Biochemist: What is the target, and where does the binder sit?

Structural biologist: It is an Spx/MgsR family RNA polymerase-binding regulatory protein from Enterococcus faecium. An 85-residue minibinder pairs with one of its strands and covers neighbouring helices. All structures and outcomes here are computed, without experimental support.

Biochemist: The target sequence is MMIKLYTGSGCSSSRRAKRWLIVHDIPFIEQNLIRQPLTKNEFIHLLKLTNNGVTEMLSTHSISYKNLVHRIDELSLSELYIEIRTSPSLLKKPIIYDQSAKQSSP

The starting binder is DAAARRRRAAERRFDAYMGLFFPLLTGARTERAARRAVEEALRRVPGLDRRYLERLLRSWERSRRSGGKVPHIFIYDSAIDEAAQ

Predicted starting complex, target first:
């Protein structure tokens, strides 16, 4: 088991997730999305792990999302990635998955 | 005070979500056992979001049906803390 933990600065849930993993002796690799934003390849990889696509990853109650929602269906994947990189608050945090699991597609 | 109680309740809910995610990731052998764990958490911890737990369960089912090719993923939505009251 190789846990990846995506966090955000100023995010209390991210701090709680990190503390929970430490207390339970679960090793993990942390990536703070303010310091090390997702690459486009990382974004696409995470998107493939969702059941319902990109909306599962988006913080739908955030102001950033509310300003985007009326045009989100018109955006290409690359355009959406740029929006997320520009406004990291669009992305739900924390995100946790086991990196050792196999990819389902190339 | 009221802010402190709300924070402790949110922490208990967060711990419950994490405590379900990891046993589902590592331990549940049947859909019935996974469903039972979800229902026990709902009974034990007030304010857990059933829709969110159903999504965790579906992510686990997808991972299990793929033979582990699609990892089970935890994506936390802080909005469920605000809805829990």
């Amino acid at each position: 088991m190789m846990i990846k933990l995506y966090t955000g600065s100023g995010c209390s849930s991210s701090r709680r997730a990190k503390r929970w993993l430490i207390v339970h002796d679960i090793p993990f690799i942390e990536q703070n999305l303010i310091r090390q934003p997702l690459t486009k390849n990382e974004f696409i990889h995470l998107l493939k792990l969702t059941n319902n696509g990109v909306t599962e990853m988006l913080s739908t109650h955030s102001i950033s999302y509310k300003n985007l929602v009326h045009r989100i269906d018109e955006l290409s994947l690359s355009e959406l990635y740029i929006e997320i990189r520009t406004s990291p608050s669009l992305l739900k945090k924390p995100i946790i998955y086991d990196q050792s699991a196999k990819q389902s597609s190339p | 005070d009221a802010a402190a109680r709300r924070r402790r309740a949110a922490e208990r809910r967060f711990d419950a979500y994490m405590g379900l995610f990891f046993p589902l990731l590592t331990g549940a052998r049947t859909e019935r056992a996974a469903r039972r764990a979800v229902e026990e958490a709902l009974r034990r911890v007030p304010g857990l979001d059933r829709r969110y737990l159903e999504r965790l369960l579906r992510s686990w089912e997808r991972s299990r049906r793929s033979g582990g090719k699609v990892p089970h993923i935890f994506i936390y939505d802080s909005a469920i803390d605000e809805a829990a009251q």

How does a candidate with p.Gly19Ala and p.Arg55Glu compare with that binder?

Structural biologist: Binder Gly19 grazes target Trp20, and Arg55 lies near target Lys92. The candidate outperforms the start in predicted affinity, so both changes stay. Glu55 brushes target Asn51, and binder Glu11 gains a salt bridge to target Arg16. Relieving repulsion between positive charges may help.

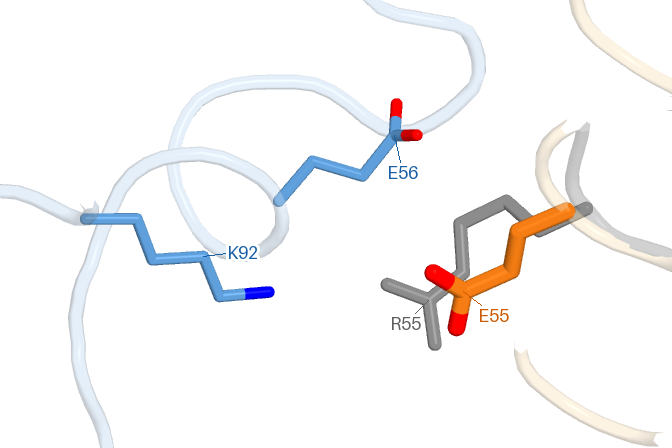
Binder p.Arg55Glu, with the old side chain gray, the new one orange, and target Glu56 and Lys92 blue. These views use one predicted model apiece and draw its polar contacts as dashes; the text goes by what most predictions agree on, which may be fewer bonds.

Biochemist: Would you keep p.Phe22His, p.Ser59Leu and p.Pro71Met?

Structural biologist: Phe22 contacts target Ile3, Trp20, Leu21, Ile26 and Ile96; Ser59 skims target Asn51; Pro71 meets target Leu49, Tyr97 and Ala101. Drop them; predicted binding suffers greatly. His22 hydrogen-bonds to target Asp98, but it and Met71 cover less nonpolar surface, probably the cost.

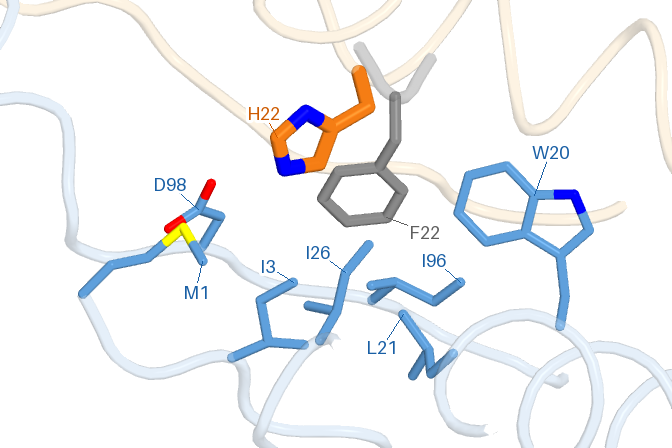
Binder p.Phe22His with target Ile3, Trp20 and Asp98.

Biochemist: Could p.Phe14Tyr, p.Glu55Ala and p.Ile73Ala tighten the hold?

Structural biologist: Phe14 rests against target Ser13, Arg16, Ala17 and Pro94, Glu55 grazes Asn51, and Ile73 contacts target Leu49, Ile95 and Tyr97. No, the modelled hold is far looser. Tyr14 loses Pro94 and Ala73 loses Ile95, suggesting poorer hydrophobic fit.

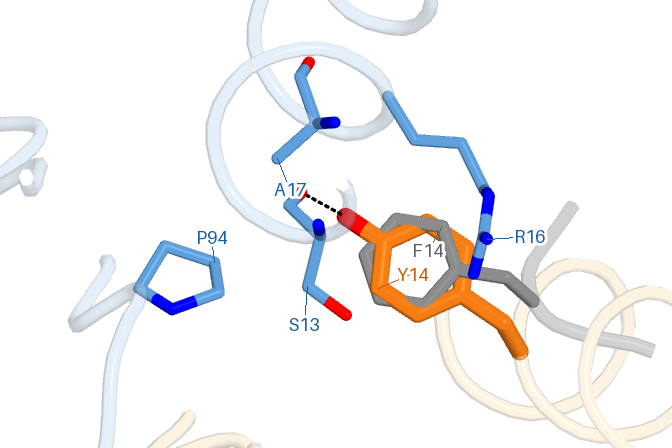
Binder p.Phe14Tyr with target Ser13, Arg16, Ala17 and Pro94.

Biochemist: Would p.Asp77Thr be a gain or a loss?

Structural biologist: Asp77 hydrogen-bonds to target Ser59 and leans on target Lys92. A large predicted loss. Threonine only grazes Lys92, and binder Ser78 loses its bonds to target Lys93. Aspartate probably positions this whole stretch.

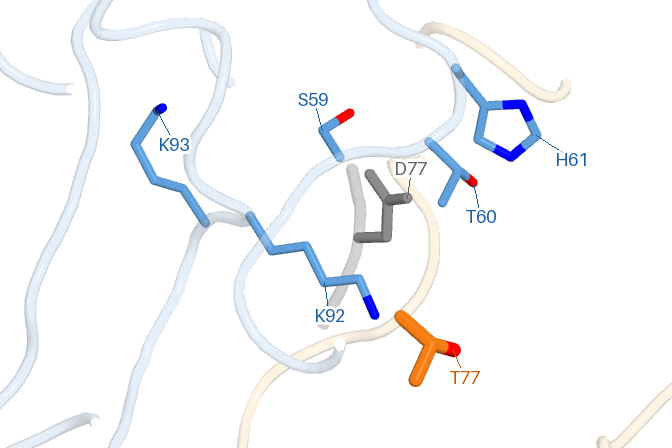
Binder p.Asp77Thr with target Ser59, Lys92 and Lys93.

Biochemist: How does p.Pro23Thr alter the interaction?

Structural biologist: Pro23, in the binder's first helix, has no persistent target contact. The predicted interaction is enhanced, so this change stays. Thr23 has none either, but binder Phe22 and Leu25 now reach target Met1. Removing proline may let the helix settle.

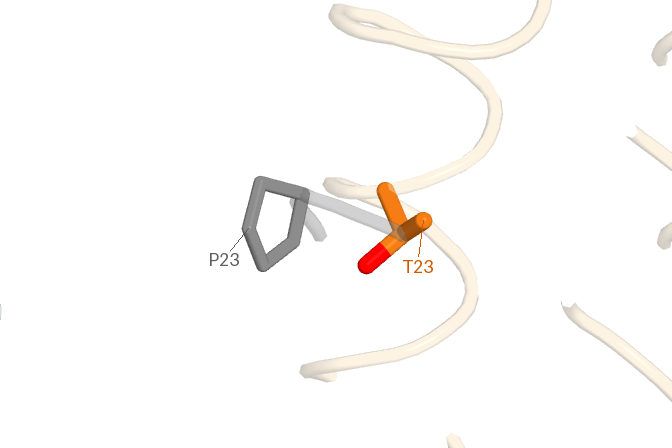
Binder p.Pro23Thr, with no target residue close enough to draw.

Biochemist: Are p.Arg62Leu, p.Ile75Val and p.Glu82Leu likely to be harmful?

Structural biologist: Arg62 bonds to the target backbone at Lys48 and Thr50, Ile75 contacts target Lys92 and Ile95, and Glu82 skims target Cys11. No, they are predicted neutral, and are not adopted. Val75 retains both partners; the contacts lost by Leu62 and Leu82 seem dispensable.

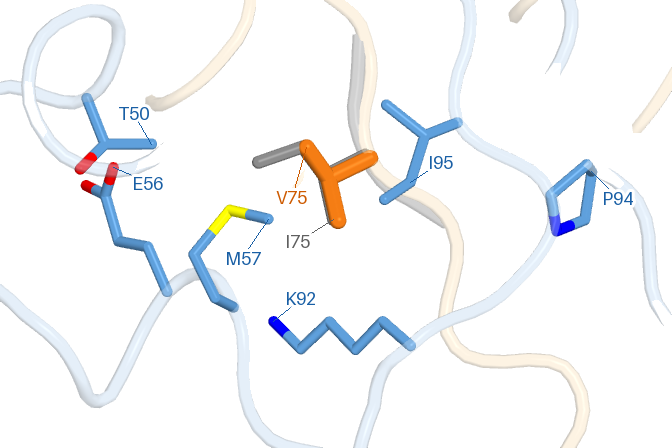
Binder p.Ile75Val with target Lys92 and Ile95.

Biochemist: How do p.Ala19Gly, p.Thr23Pro and p.Glu55Ser compare with the best design so far?

Structural biologist: Ala19 brushes target Trp20, Thr23 lacks a partner, and Glu55 now adjoins target Glu56. Predicted affinity falls short. Salt bridges to target Arg16 disappear. Restoring proline is a plausible cause, since its removal alone helps.

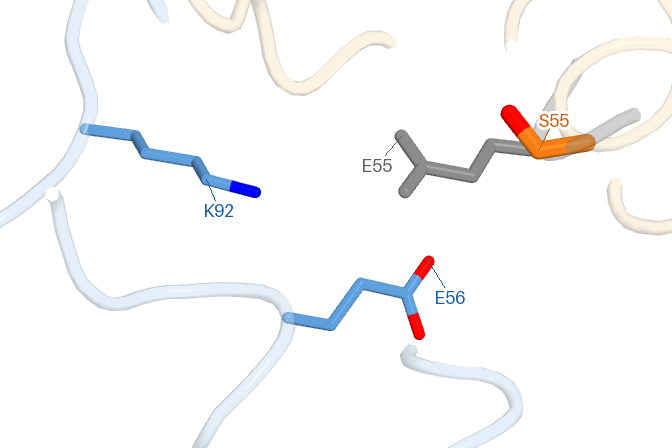
Binder p.Glu55Ser with target Glu56 and Lys92.

Biochemist: Keep or drop p.Phe22Gly, p.Ile73Glu and p.Asp77Ala?

Structural biologist: Phe22 and Ile73 cover the target's nonpolar patches around Trp20 and Leu49, and Asp77 bonds to target Ser59. Drop them; computed binding suffers badly. The replacements make only glancing contact and the binder shifts, probably from losing several anchors together.

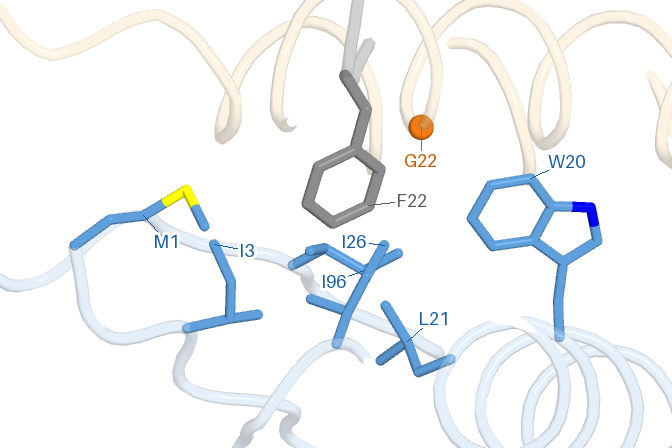
Binder p.Phe22Gly with target Trp20, Leu21 and Ile26.

Biochemist: Could p.Phe22Ile with p.Ala79Glu grip more tightly?

Structural biologist: Phe22 covers that same patch, and Ala79 touches target His61. No, the predicted hold stays similar, so neither is kept. Glu79 skims target Ser59 and Ser62. Ile22 retains target Trp20 and Ile26, perhaps enough hydrophobic contact.

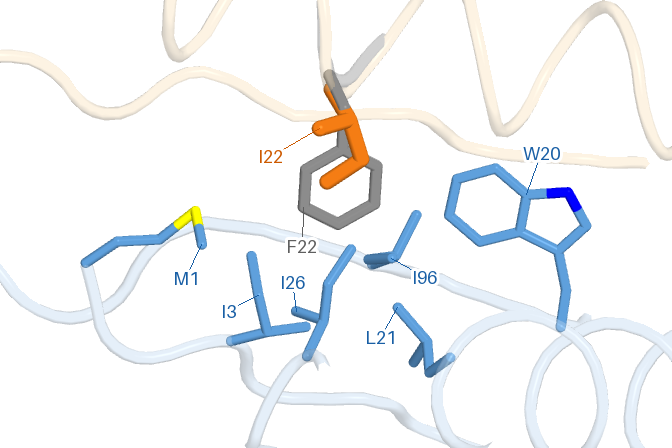
Binder p.Phe22Ile with target Trp20 and Ile26.

Biochemist: Are p.Glu11Trp, p.Phe22Tyr and p.Phe74Val a gain or a loss?

Structural biologist: Glu11 pairs with target Arg16, Phe22 fills its patch, and Phe74 lies against target Ile96. A computed loss. Trp11 cannot form the salt bridge, Tyr22 covers less of the patch, and Val74 retains only backbone bonding. Any could contribute.

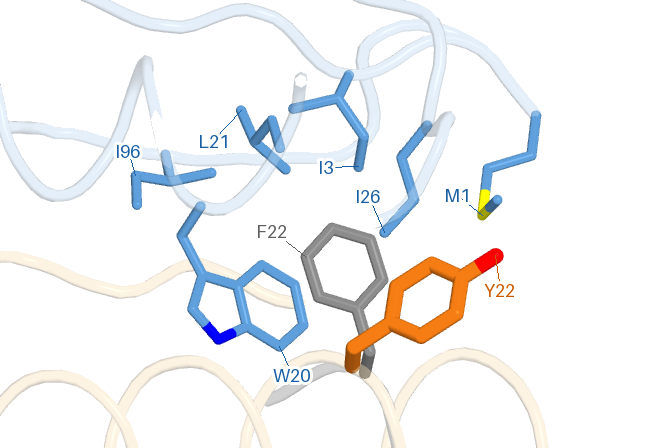
Binder p.Phe22Tyr with target Met1, Trp20 and Ile26.

Biochemist: What do p.Phe22Ala and p.Ser78Glu do to the interaction?

Structural biologist: Phe22 spans the nonpolar patch, while Ser78 bonds to the backbone of target Lys93. The modelled interaction is diminished. Glu78 bonds to target Ser12 and Ser13 instead, and Ala22 reaches only target Trp20. The new bonds apparently cannot offset the losses.

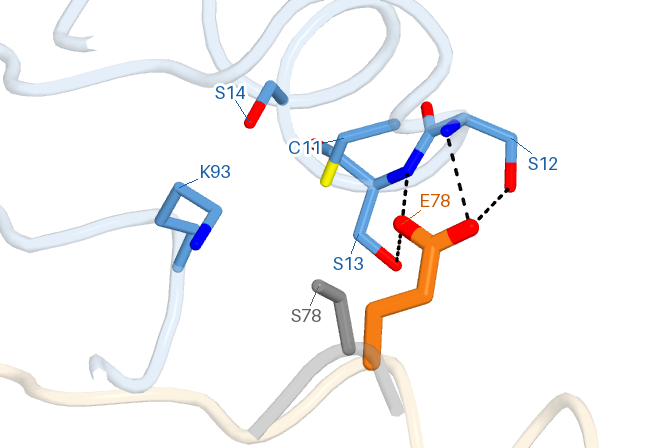
Binder p.Ser78Glu with target Ser12, Ser13 and Lys93.

Biochemist: Is p.Arg62Met likely to hurt?

Structural biologist: Arg62 bonds to target Lys48 and Thr50 and touches Asn51. No, it is predicted neutral, and arginine stays. Methionine rests against target Thr50 and Asn51 without hydrogen bonds, suggesting those add little.

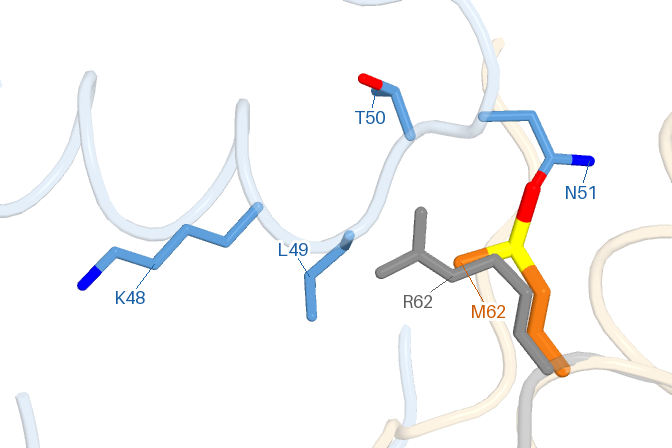
Binder p.Arg62Met with target Lys48, Thr50 and Asn51.

Biochemist: How does p.Leu25Tyr compare with the best design so far?

Structural biologist: Leu25 contacts target Met1 and Asp98. The candidate falls short in predicted affinity. Tyrosine keeps both and adds a hydrogen bond to Asp98, so the contacts don't explain this.

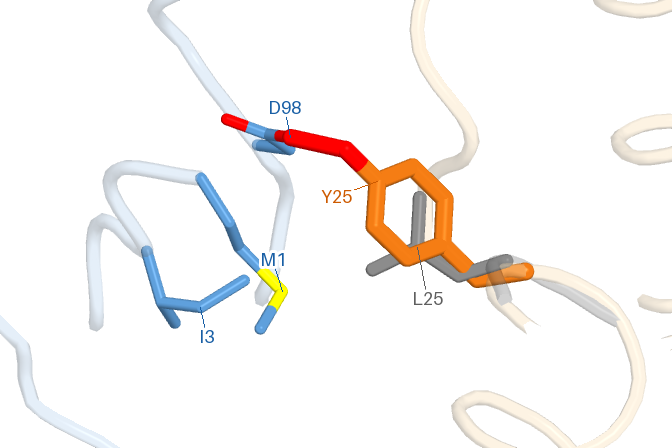
Binder p.Leu25Tyr with target Met1, Ile3 and Asp98.

Biochemist: Would you keep p.Glu55Ser, p.Arg62Lys and p.Lys69Leu?

Structural biologist: Glu55 adjoins the like-charged target Glu56, Arg62 bonds to target backbone, and Lys69 lacks a steady partner. Predicted binding doesn't shift, so they are left out. Lys62 preserves the bonds, while Ser55 and Leu69 only brush the target, probably too lightly to matter.

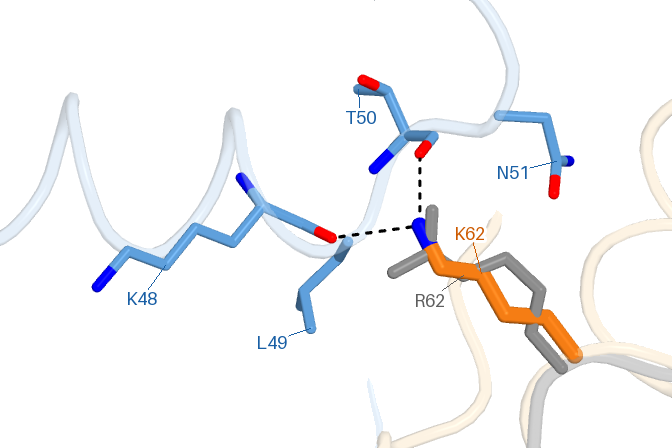
Binder p.Arg62Lys with target Lys48 and Thr50.

Biochemist: Could p.Arg51Glu, p.Leu53Ala and p.His72Ser give a tighter hold?

Structural biologist: Only His72 has a steady contact, backbone to backbone with target Asp98. Yes, the predicted hold is tighter, and all three carry forward. Ser72 loses that bond, while Glu51 and Ala53 remain off the interface. The contacts offer no clear reason.

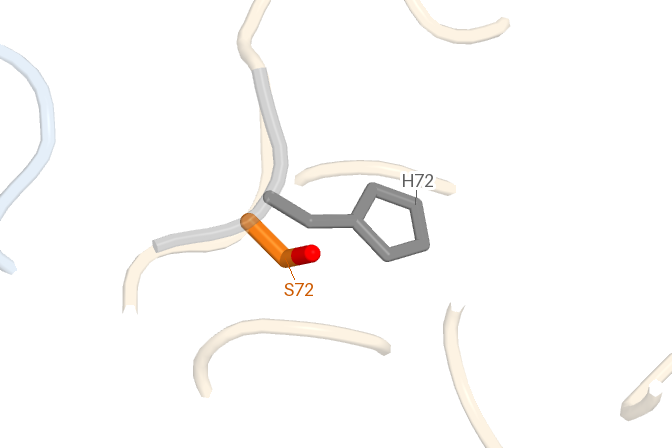
Binder p.His72Ser, with no target residue close enough to draw.

Biochemist: Would p.Arg58Lys, p.Pro71Lys and p.Ile75Thr bring a gain or a loss?

Structural biologist: Arg58 grazes target Asn51, Pro71 meets target Leu49, Tyr97 and Ala101, and Ile75 contacts target Lys92 and Ile95. A predicted loss. Lys71 and Thr75 gain hydrogen bonds to target backbone, but proline's packing disappears. Polar groups may suit these surfaces poorly.

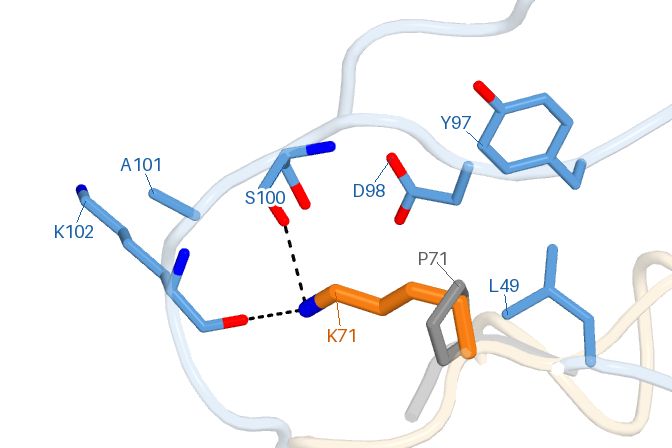
Binder p.Pro71Lys with target Leu49, Tyr97 and Ser100.

Biochemist: How do p.Gly68Ile, p.Ile73Val and p.Asp77Gln alter the interaction?

Structural biologist: Gly68 skims target Ala101, Ile73 spans target Leu49, Ile95 and Tyr97, and Asp77 engages target Ser59 and Lys92. The computed interaction weakens. Gln77 keeps its partners, but Ile68 has none and Val73 retains only Leu49, so valine may be too short.

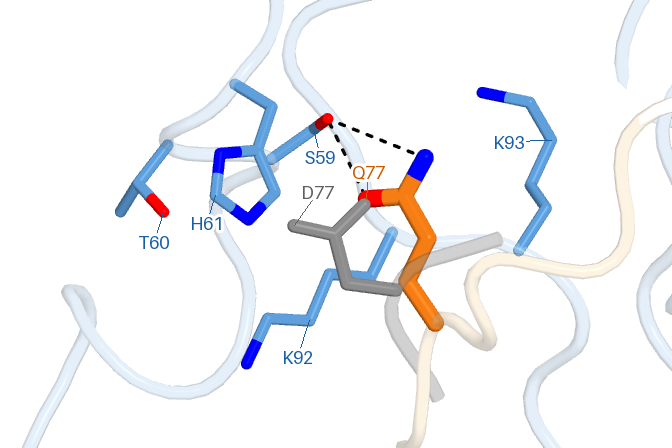
Binder p.Asp77Gln with target Ser59 and Lys92.

Biochemist: Are p.Ala19Gly and p.Phe74Met likely to do harm?

Structural biologist: Ala19 brushes target Trp20, and Phe74 pairs with target Ile96. No, they are predicted neutral, and neither is adopted. Met74 preserves both backbone bonding and side-chain contact, so a ring seems unnecessary.

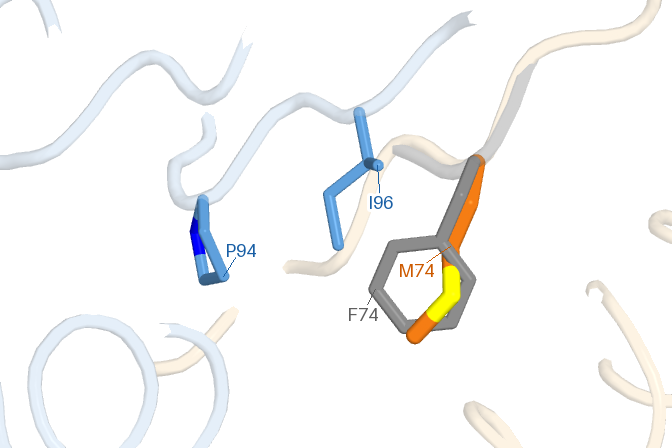
Binder p.Phe74Met with target Pro94 and Ile96.

Biochemist: Which design is best overall?

Structural biologist: The one combining p.Gly19Ala, p.Pro23Thr, p.Arg51Glu, p.Leu53Ala, p.Arg55Glu and p.His72Ser. Its predicted binding is far better than the start's, with a confidently modelled interface. Its sequence is DAAARRRRAAERRFDAYMALFFTLLTGARTERAARRAVEEALRRVPGLDREYAEELLRSWERSRRSGGKVPSIFIYDSAIDEAAQ

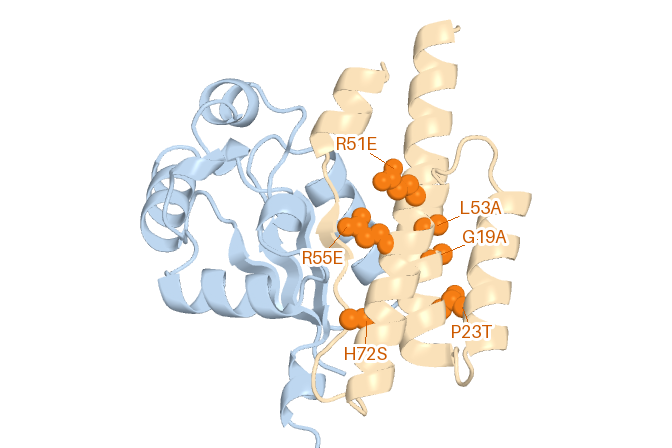
The final complex, with the target pale blue, the binder pale orange and side chains differing from the start as orange spheres.

Biochemist: What does this target want from a binder?

Structural biologist: The predictions favor a hydrophobic helix face, binder Phe14, Met18 and Phe22, against the target helix bearing Ala17 and Trp20, with acidic Glu11 and Asp15 beside target Arg16. Binder Pro71 and Ile73 cover target Leu49 and Tyr97, Phe74 and Tyr76 pair with the target strand, and Asp77 bonds to target Ser59.

Nonpolar alternatives appear tolerated at binder positions 22 (isoleucine), 74 (methionine) and 75 (valine), and position 62 is permissive. Single changes argue against proline at 23, tyrosine at 25 and especially threonine at 77. Small or polar residues at 22 and 73, and replacing Pro71, also look unfavorable, though that evidence comes only from combined changes.